The starting design was a 123-residue nanobody against DNA polymerase subunit beta from Candidatus Desantisbacteria, possibly just one domain of that protein.

Target sequence: MKDISIIKNENILEIVLEVAKKLENIFKNRLKNVILYGSYARGNYNKESDIDVMALVDISNEELSKYYGIVVDAIFDLEIEHGIIISVIKKNYQDYNKYLNILPFYKNVYNEGINIYGRN

Starting nanobody: QVQLQESGGGLVQAGDSLRLSCAASGRTDSIKRAGWFRQAPGKEREFVAASHSGTFYADSVKGRFTISRNNAKNTVYLQMNSLKPEDTAVYYCVALVRRSGGTLSLKGYDGYWGQGTQVTVSS

Predicted structure:
């Protein structure tokens, strides 16, 4: 997975760091990674493109469903401030690693993604 | 350039319903995302509901409030059922509106806040 140093646009870097900070405040030490993926990670975005983020969390997928509202709340302020759409997907850390070579979506996130937070 | 105007607030009794509306005026651009926040006297502004690829609600209003949109009218609604005295607040509409004219910046949208509408729920 690519390192955060590959992000050259200062505005994008600021936004993804703020997203990671919001997620860290919610999940604390259970937050394992924040991964930028999609068009912003590939570098082929336009002004209507979403910033796509995956959060890998040491919380079961069943329990993660309880966090949808609090994550939306935290992220919506950033969207209003920066005038951009931010889509956050939360996944169990162990499931991601277990199925990384099986599920095409996880494989694509790994191959094109930029690690914003946590161990690469 | 764009103004958000809330309407539908008022004084009601506990258990009553209200429907808030938030209309965009000025440019005729589409609302991409919308939401409602509220602020009670002496308290911080808090999230109520958001319309995104789905709908999201604060725990205190789940099952009682419903957010909806009419894109053709650039209008966002908040249906509030089973109102409680704790719901008393100024309710603010917020929206991300697509920019017209293709700016040079990364921003494809502008964020706007309404002026607020008072909802008072008496016991």
């Amino acid at each position: 997975m690519k390192d955060i140093s590959i992000i050259k646009n200062e505005n994008i870097l600021e936004i993804v760091l703020e997203v990671a900070k919001k997620l860290e405040n919610i999940f604390k030490n259970r937050l394992k990674n924040v991964i930028l993926y999609g068009s912003y990670a590939r570098g082929n975005y336009n002004k209507e493109s979403d910033i796509d983020v995956m959060a890998l969390v040491d919380i079961s997928n069943e329990e993660l469903s309880k966090y949808y509202g609090i994550v939306v709340d935290a992220i919506f302020d950033l969207e209003i401030e920066h005038g951009i759409i931010i889509s956050v997907i939360k996944k169990n850390y162990q499931d991601y690693n277990k199925y990384l070579n099986i599920l095409p979506f996880y494989k694509n996130v790994y191959n094109e993604g930029i690690n914003i937070y946590g161990r690469n | 350039q764009v103004q958000l105007q809330e309407s539908g607030g008022g004084l009601v009794q506990a258990g009553d319903s209200l429907r808030l509306s938030c209309a965009a005026s000025g440019r005729t651009d589409s609302i991409k995302r919308a939401g409602w926040f509220r602020q009670a006297p002496g308290k911080e502004r808090e999230f109520v509901a958001a319309s995104h690829s789905g709908t999201f609600y604060a725990d205190s209003v789940k099952g009682r409030f419903t957010i909806s949109r009419n894109n053709a009218k650039n209008t966002v609604y908040l249906q509030m059922n089973s109102l409680k005295p704790e719901d008393t607040a100024v309710y603010y509409c917020v929206a991300l509106v697509r920019r017209s004219g293709g700016t040079l910046s990364l921003k494809g949208y502008d964020g706007y806040w309404g002026q607020g509408t008072q909802v008072t729920v008496s016991s």

Residues are numbered sequentially along each chain, without an antibody scheme. All structures and binding effects here were computed, and none was measured.

The nanobody lay against the target helix carrying Y68, V72, D73, F76, E79 and I80. Its F37, A50, V94, L96 and W113 covered the hydrophobic F76/I80 patch, while R33 and R98 formed salt bridges with the target's E79 and E48. In CDR3, G108 and Y109 made backbone hydrogen bonds to the target's G83.

## Variant 1: T103S, L104Y

Neither CDR3 residue had a steady target contact. Once both substitutions were introduced, predicted binding was neither tighter nor weaker, so the parent stayed. S103 gained a backbone hydrogen bond to the target's K47 and binder R45 paired with the target's D77, to no evident benefit.

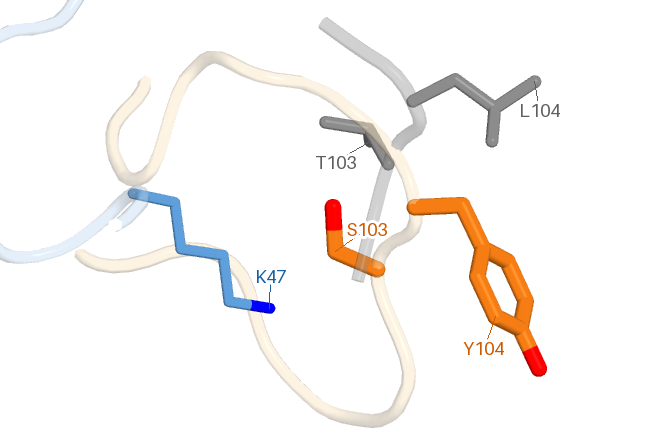
T103S and L104Y near the target's K47, with old side chains gray, new ones orange and target residues blue. In every panel, a dashed line is a polar contact in that particular model; the text counts only contacts that most of the models share.

## Variant 2: V94M, R98N

V94 sat against the target's F76 and I80, and R98 paired with its E48. With the substitutions in the sequence, computed affinity was about unchanged, and neither was kept. M94 lost I80 and neutral N98 only grazed E48. New salt bridges from binder R45 to the target's D73 and D77 may have compensated.

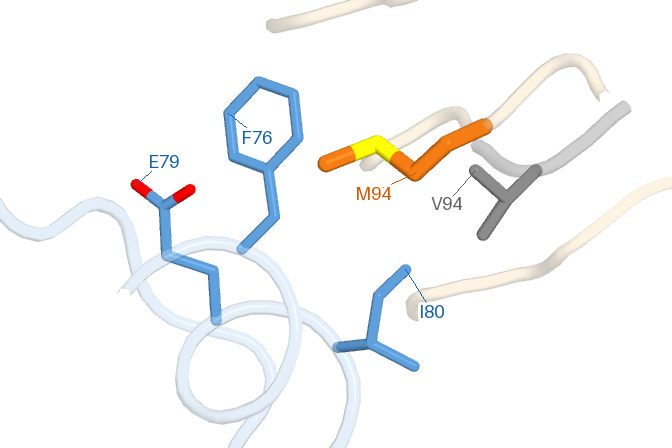
V94M beside the target's F76, E79 and I80.

## Variant 3: R33Y, G108W

R33 touched the target's F76 and I85 and paired with E79, while G108 bonded to the backbone of its G83. This variant was predicted to bind less tightly than the parent and was dropped. It had no reliable pose. Losing the charge pair or crowding the backbone contact could each explain that.

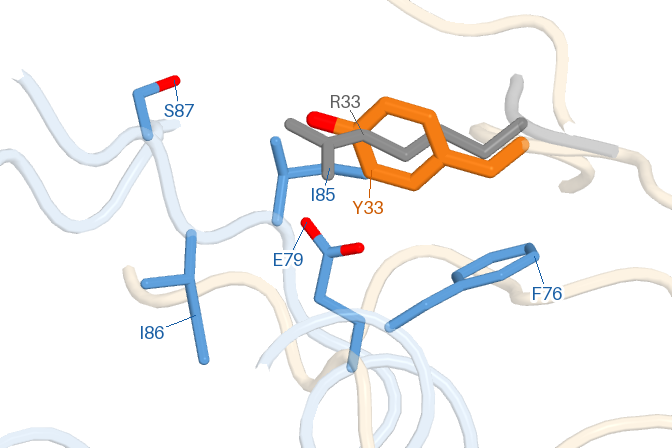
R33Y laid onto the parent's pose, with the target's F76, E79 and I85.

## Variant 4: F56Y, L104Y, L106P, G111A

F56 rested on the target's Y68 and V72, and L104 had no steady partner. L106 brushed the target's N11, I12, Y45 and K47, and G111 brushed its I80. With all four introduced, the nanobody became a far tighter predicted binder and the new parent.

Y56 kept both contacts, Y104 stayed free and P106 only grazed N11. A111 and F37 now packed against I80, and binder H52 touched V72 and hydrogen-bonded to E79. Alanine's methyl plausibly filled space while proline stiffened CDR3, but no single substitution can take the credit.

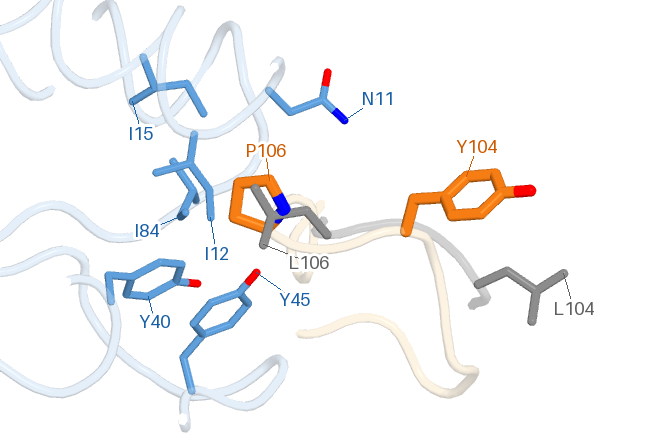
L106P and L104Y near the target's N11, I12, Y40 and Y45.

## Variant 5: D29E

D29 in CDR1 had no lasting target contact. With glutamate there, expected affinity was about the same, and the parent was retained. E29 kept the charge and found no partner either.

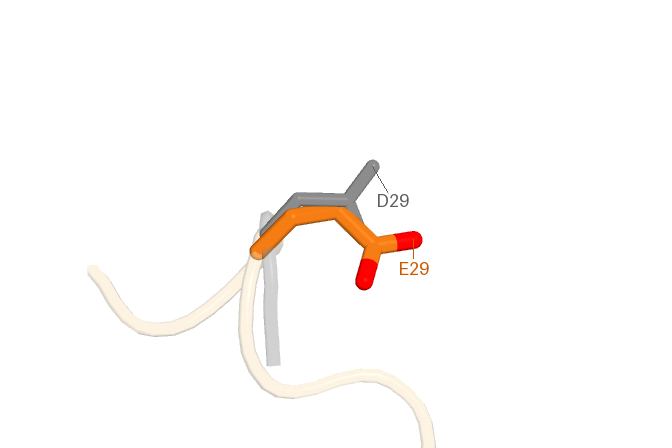
D29E, with no target residue close enough to draw.

## Variant 6: Y56F, L96D, P106Y, K107R

Y56 contacted the target's Y68 and V72, and L96 its F76, E79 and I80. P106 grazed the target's N11, and K107 leaned on its H82. The variant was modelled as binding far less tightly and was discarded. No dependable pose emerged. I suspect L96D most, since it would put a negative charge against a hydrophobic patch and beside E79.

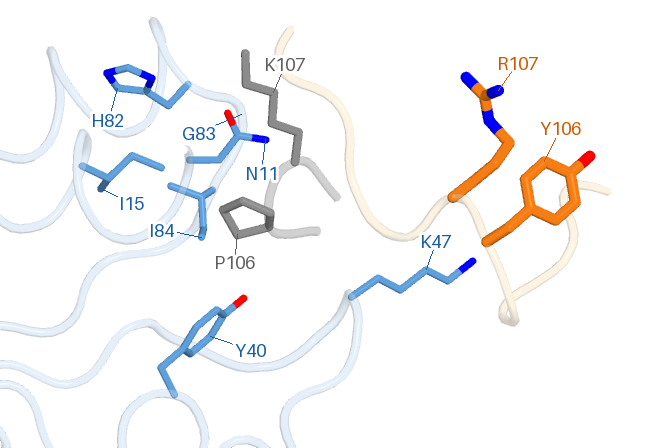
P106Y and K107R laid onto the parent's pose, near the target's N11, K47 and H82.

## Variant 7: S53A

S53 in CDR2 made no steady target contact. Once alanine was introduced, the nanobody became a tighter predicted binder and replaced the parent. A53 was also out of contact, but binder F47 picked up the target's V72, while H52 lost V72 and its bond to E79. The effect was probably indirect, through how CDR2 settled.

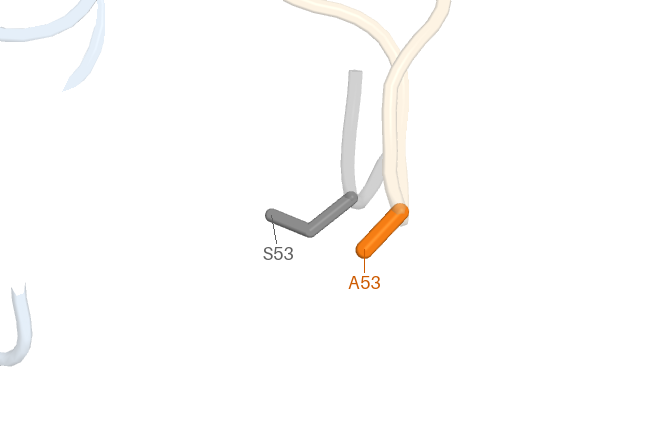
S53A, with no target residue within drawing distance.

## Variant 8: V94Y, G102D

V94 touched the target's F76 and I80, and G102 made a backbone hydrogen bond to its K47. With both substitutions present, computed affinity was far lower, and the parent stood. The pose could not be resolved. Methionine had apparently fitted at 94, but a rigid ring may not, and aspartate could have strained a turn that needed glycine.

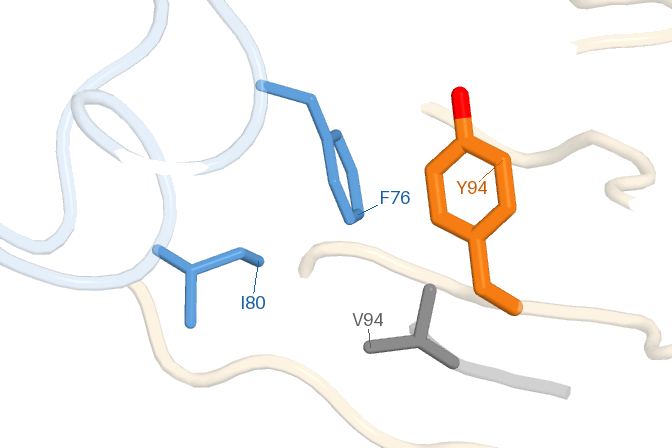
V94Y against the target's F76 and I80.

## Variant 9: L96N, P106L

L96 covered the target's F76, E79 and I80, while P106 just reached its K47. The variant was predicted to bind far more weakly and was set aside. It gave no trustworthy pose. Leucine at 106 had been compatible with the starting pose, so the polar asparagine in a hydrophobic site seemed the likelier cause.

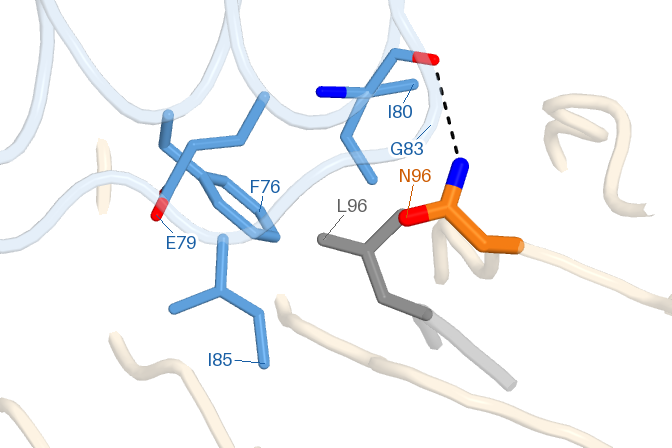
L96N among the target's F76, E79, I80 and I85.

## Variant 10: A111T

A111 packed against the target's I80. Once threonine was introduced, predicted binding weakened, so alanine stayed. T111 kept that contact and hydrogen-bonded to the I80 backbone, and binder K32 and Y104 gained polar contacts with the target's D50 and Y40. However, binder L96 shifted from I80 to I85, suggesting that the branched side chain disturbed the central packing.

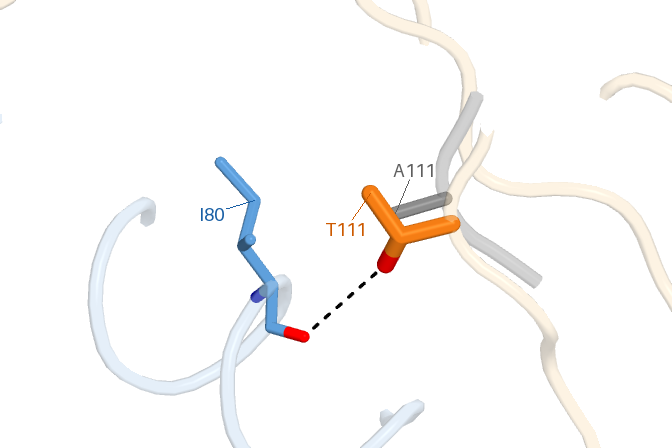
A111T next to the target's I80.

## Variant 11: H52I, Y109E

H52 touched the target's F76. Y109 lay over the target's G83 and I85 and bonded to the G83 backbone. With these substitutions, expected affinity was far lower, and neither was adopted. There was no convincing pose. Glutamate would cover I85 poorly and might be repelled by the target's E48, though H52I could also have contributed.

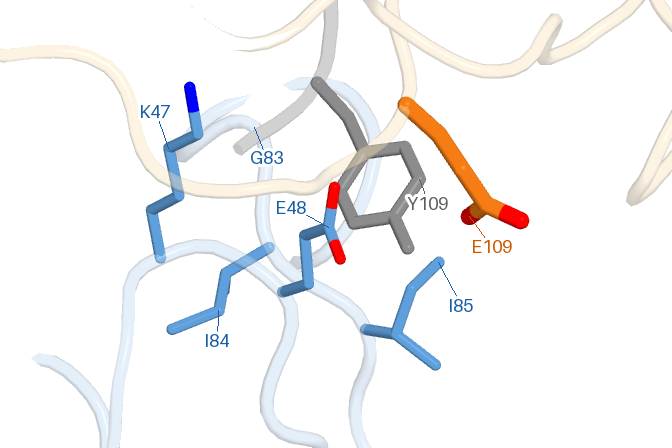
Y109E laid onto the parent's pose, with the target's E48, G83, I84 and I85.

## Variant 12: D29E, A34T

D29 had no steady partner, and A34 only skimmed the target's F76. This variant was predicted to bind more tightly and became the parent. The contacts were unchanged and do not explain why. Since D29E alone had been neutral in an earlier parent, A34T was the likelier contributor.

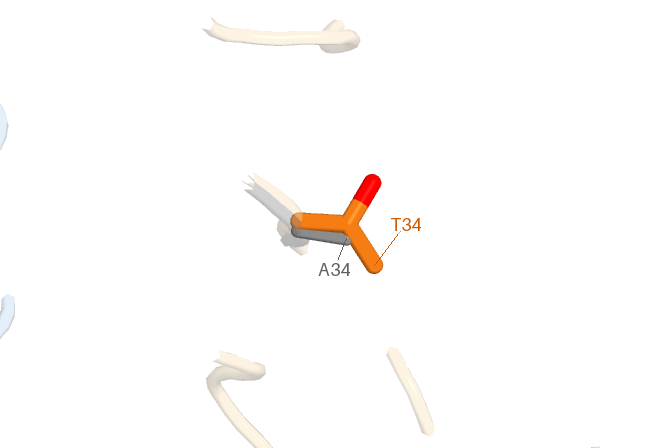
A34T, with no target residue near enough to show.

## Variant 13: L96M

L96 still sat on the target's F76, E79 and I80. Once methionine was introduced, the nanobody became a far weaker predicted binder, so leucine was kept. M96 held those contacts and also reached the target's G83 and I85. The contacts do not account for the drop, but leucine's compact, branched shape may simply have fitted better.

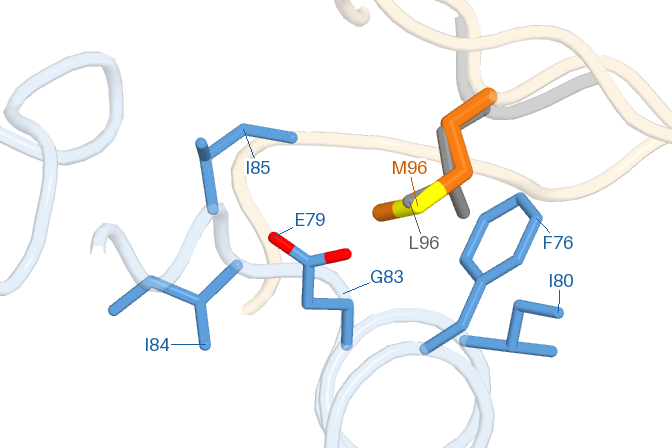
L96M among the target's F76, E79, I80, G83 and I85.

## Variant 14: Y56I, Y104N, P106H, G108H

Y56 touched the target's Y68 and V72, Y104 its K47 and P106 its N11, while G108 bonded to the backbone of its G83. With all four substitutions, computed affinity was far lower, and the parent remained. N104 lost K47, but the other contacts survived, with H106 adding a hydrogen bond to N11 and H108 reaching K47. Lost aromatic surface or altered loop geometry may have been responsible.

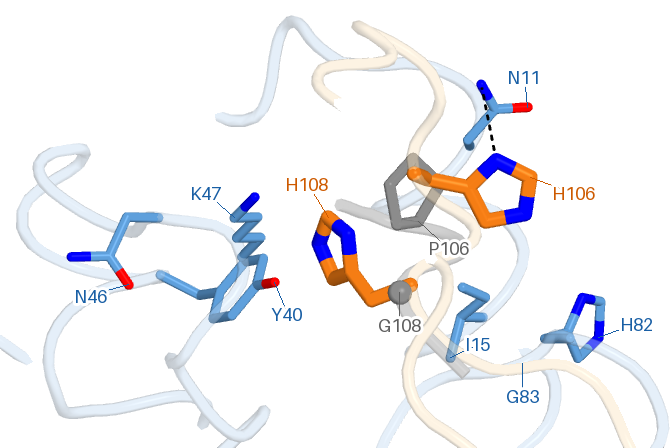
P106H and G108H near the target's N11, K47 and G83.

## Variant 15: Y57N, Y109L

Y57 grazed the target's G69. Y109 covered the target's G83, I84 and I85 and bonded to the G83 backbone. The variant was predicted to bind far less tightly and was not kept. L109 preserved those contacts, but N57 had none and binder H52 lost the target's F76. Either CDR2 lost support or leucine was a poor substitute for the ring.

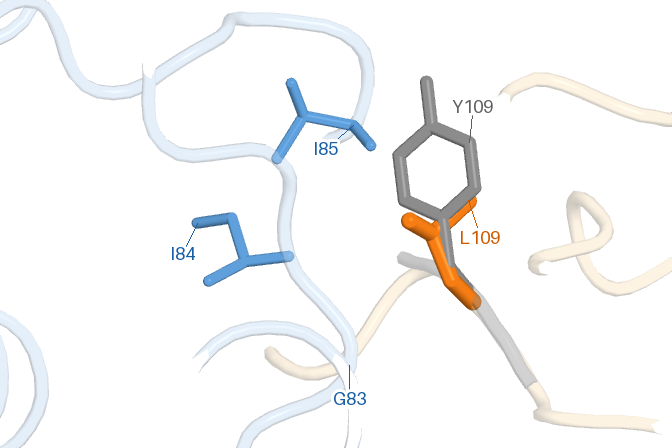
Y109L over the target's G83, I84 and I85.

## The resulting design

The best design was variant 12, carrying D29E, A34T, S53A, F56Y, L104Y, L106P and G111A. It was predicted to bind far more tightly than the start, with a confidently modelled interface.

Final sequence: QVQLQESGGGLVQAGDSLRLSCAASGRTESIKRTGWFRQAPGKEREFVAASHAGTYYADSVKGRFTISRNNAKNTVYLQMNSLKPEDTAVYYCVALVRRSGGTYSPKGYDAYWGQGTQVTVSS

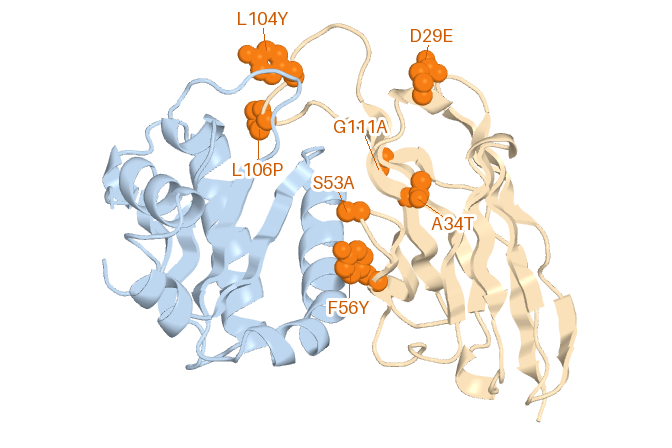
The final complex, with the target pale blue, the binder pale orange and substituted side chains as orange spheres.

The predictions favored close hydrophobic cover of the target's F76 and I80, supplied by binder F37, F47, A50, H52, V94, L96 and W113. Leucine at 96 was the clearest preference, as even methionine fared badly, and alanine beat threonine at 111.

Around that core, they favored an aromatic at binder position 56 over the target's Y68 and V72, R33 opposite its E79, and G108 and Y109 along its G83 to I85 stretch, although these were only changed in combination. The binder's R98 salt bridge looked replaceable. Alanine at 53 helped without touching the target, and threonine at 34 probably helped with little contact.

The predictions argued against polar or charged residues on the hydrophobic patch, bulky rings at binder positions 94 and 108, and treating extra contacts as evidence of a better fit.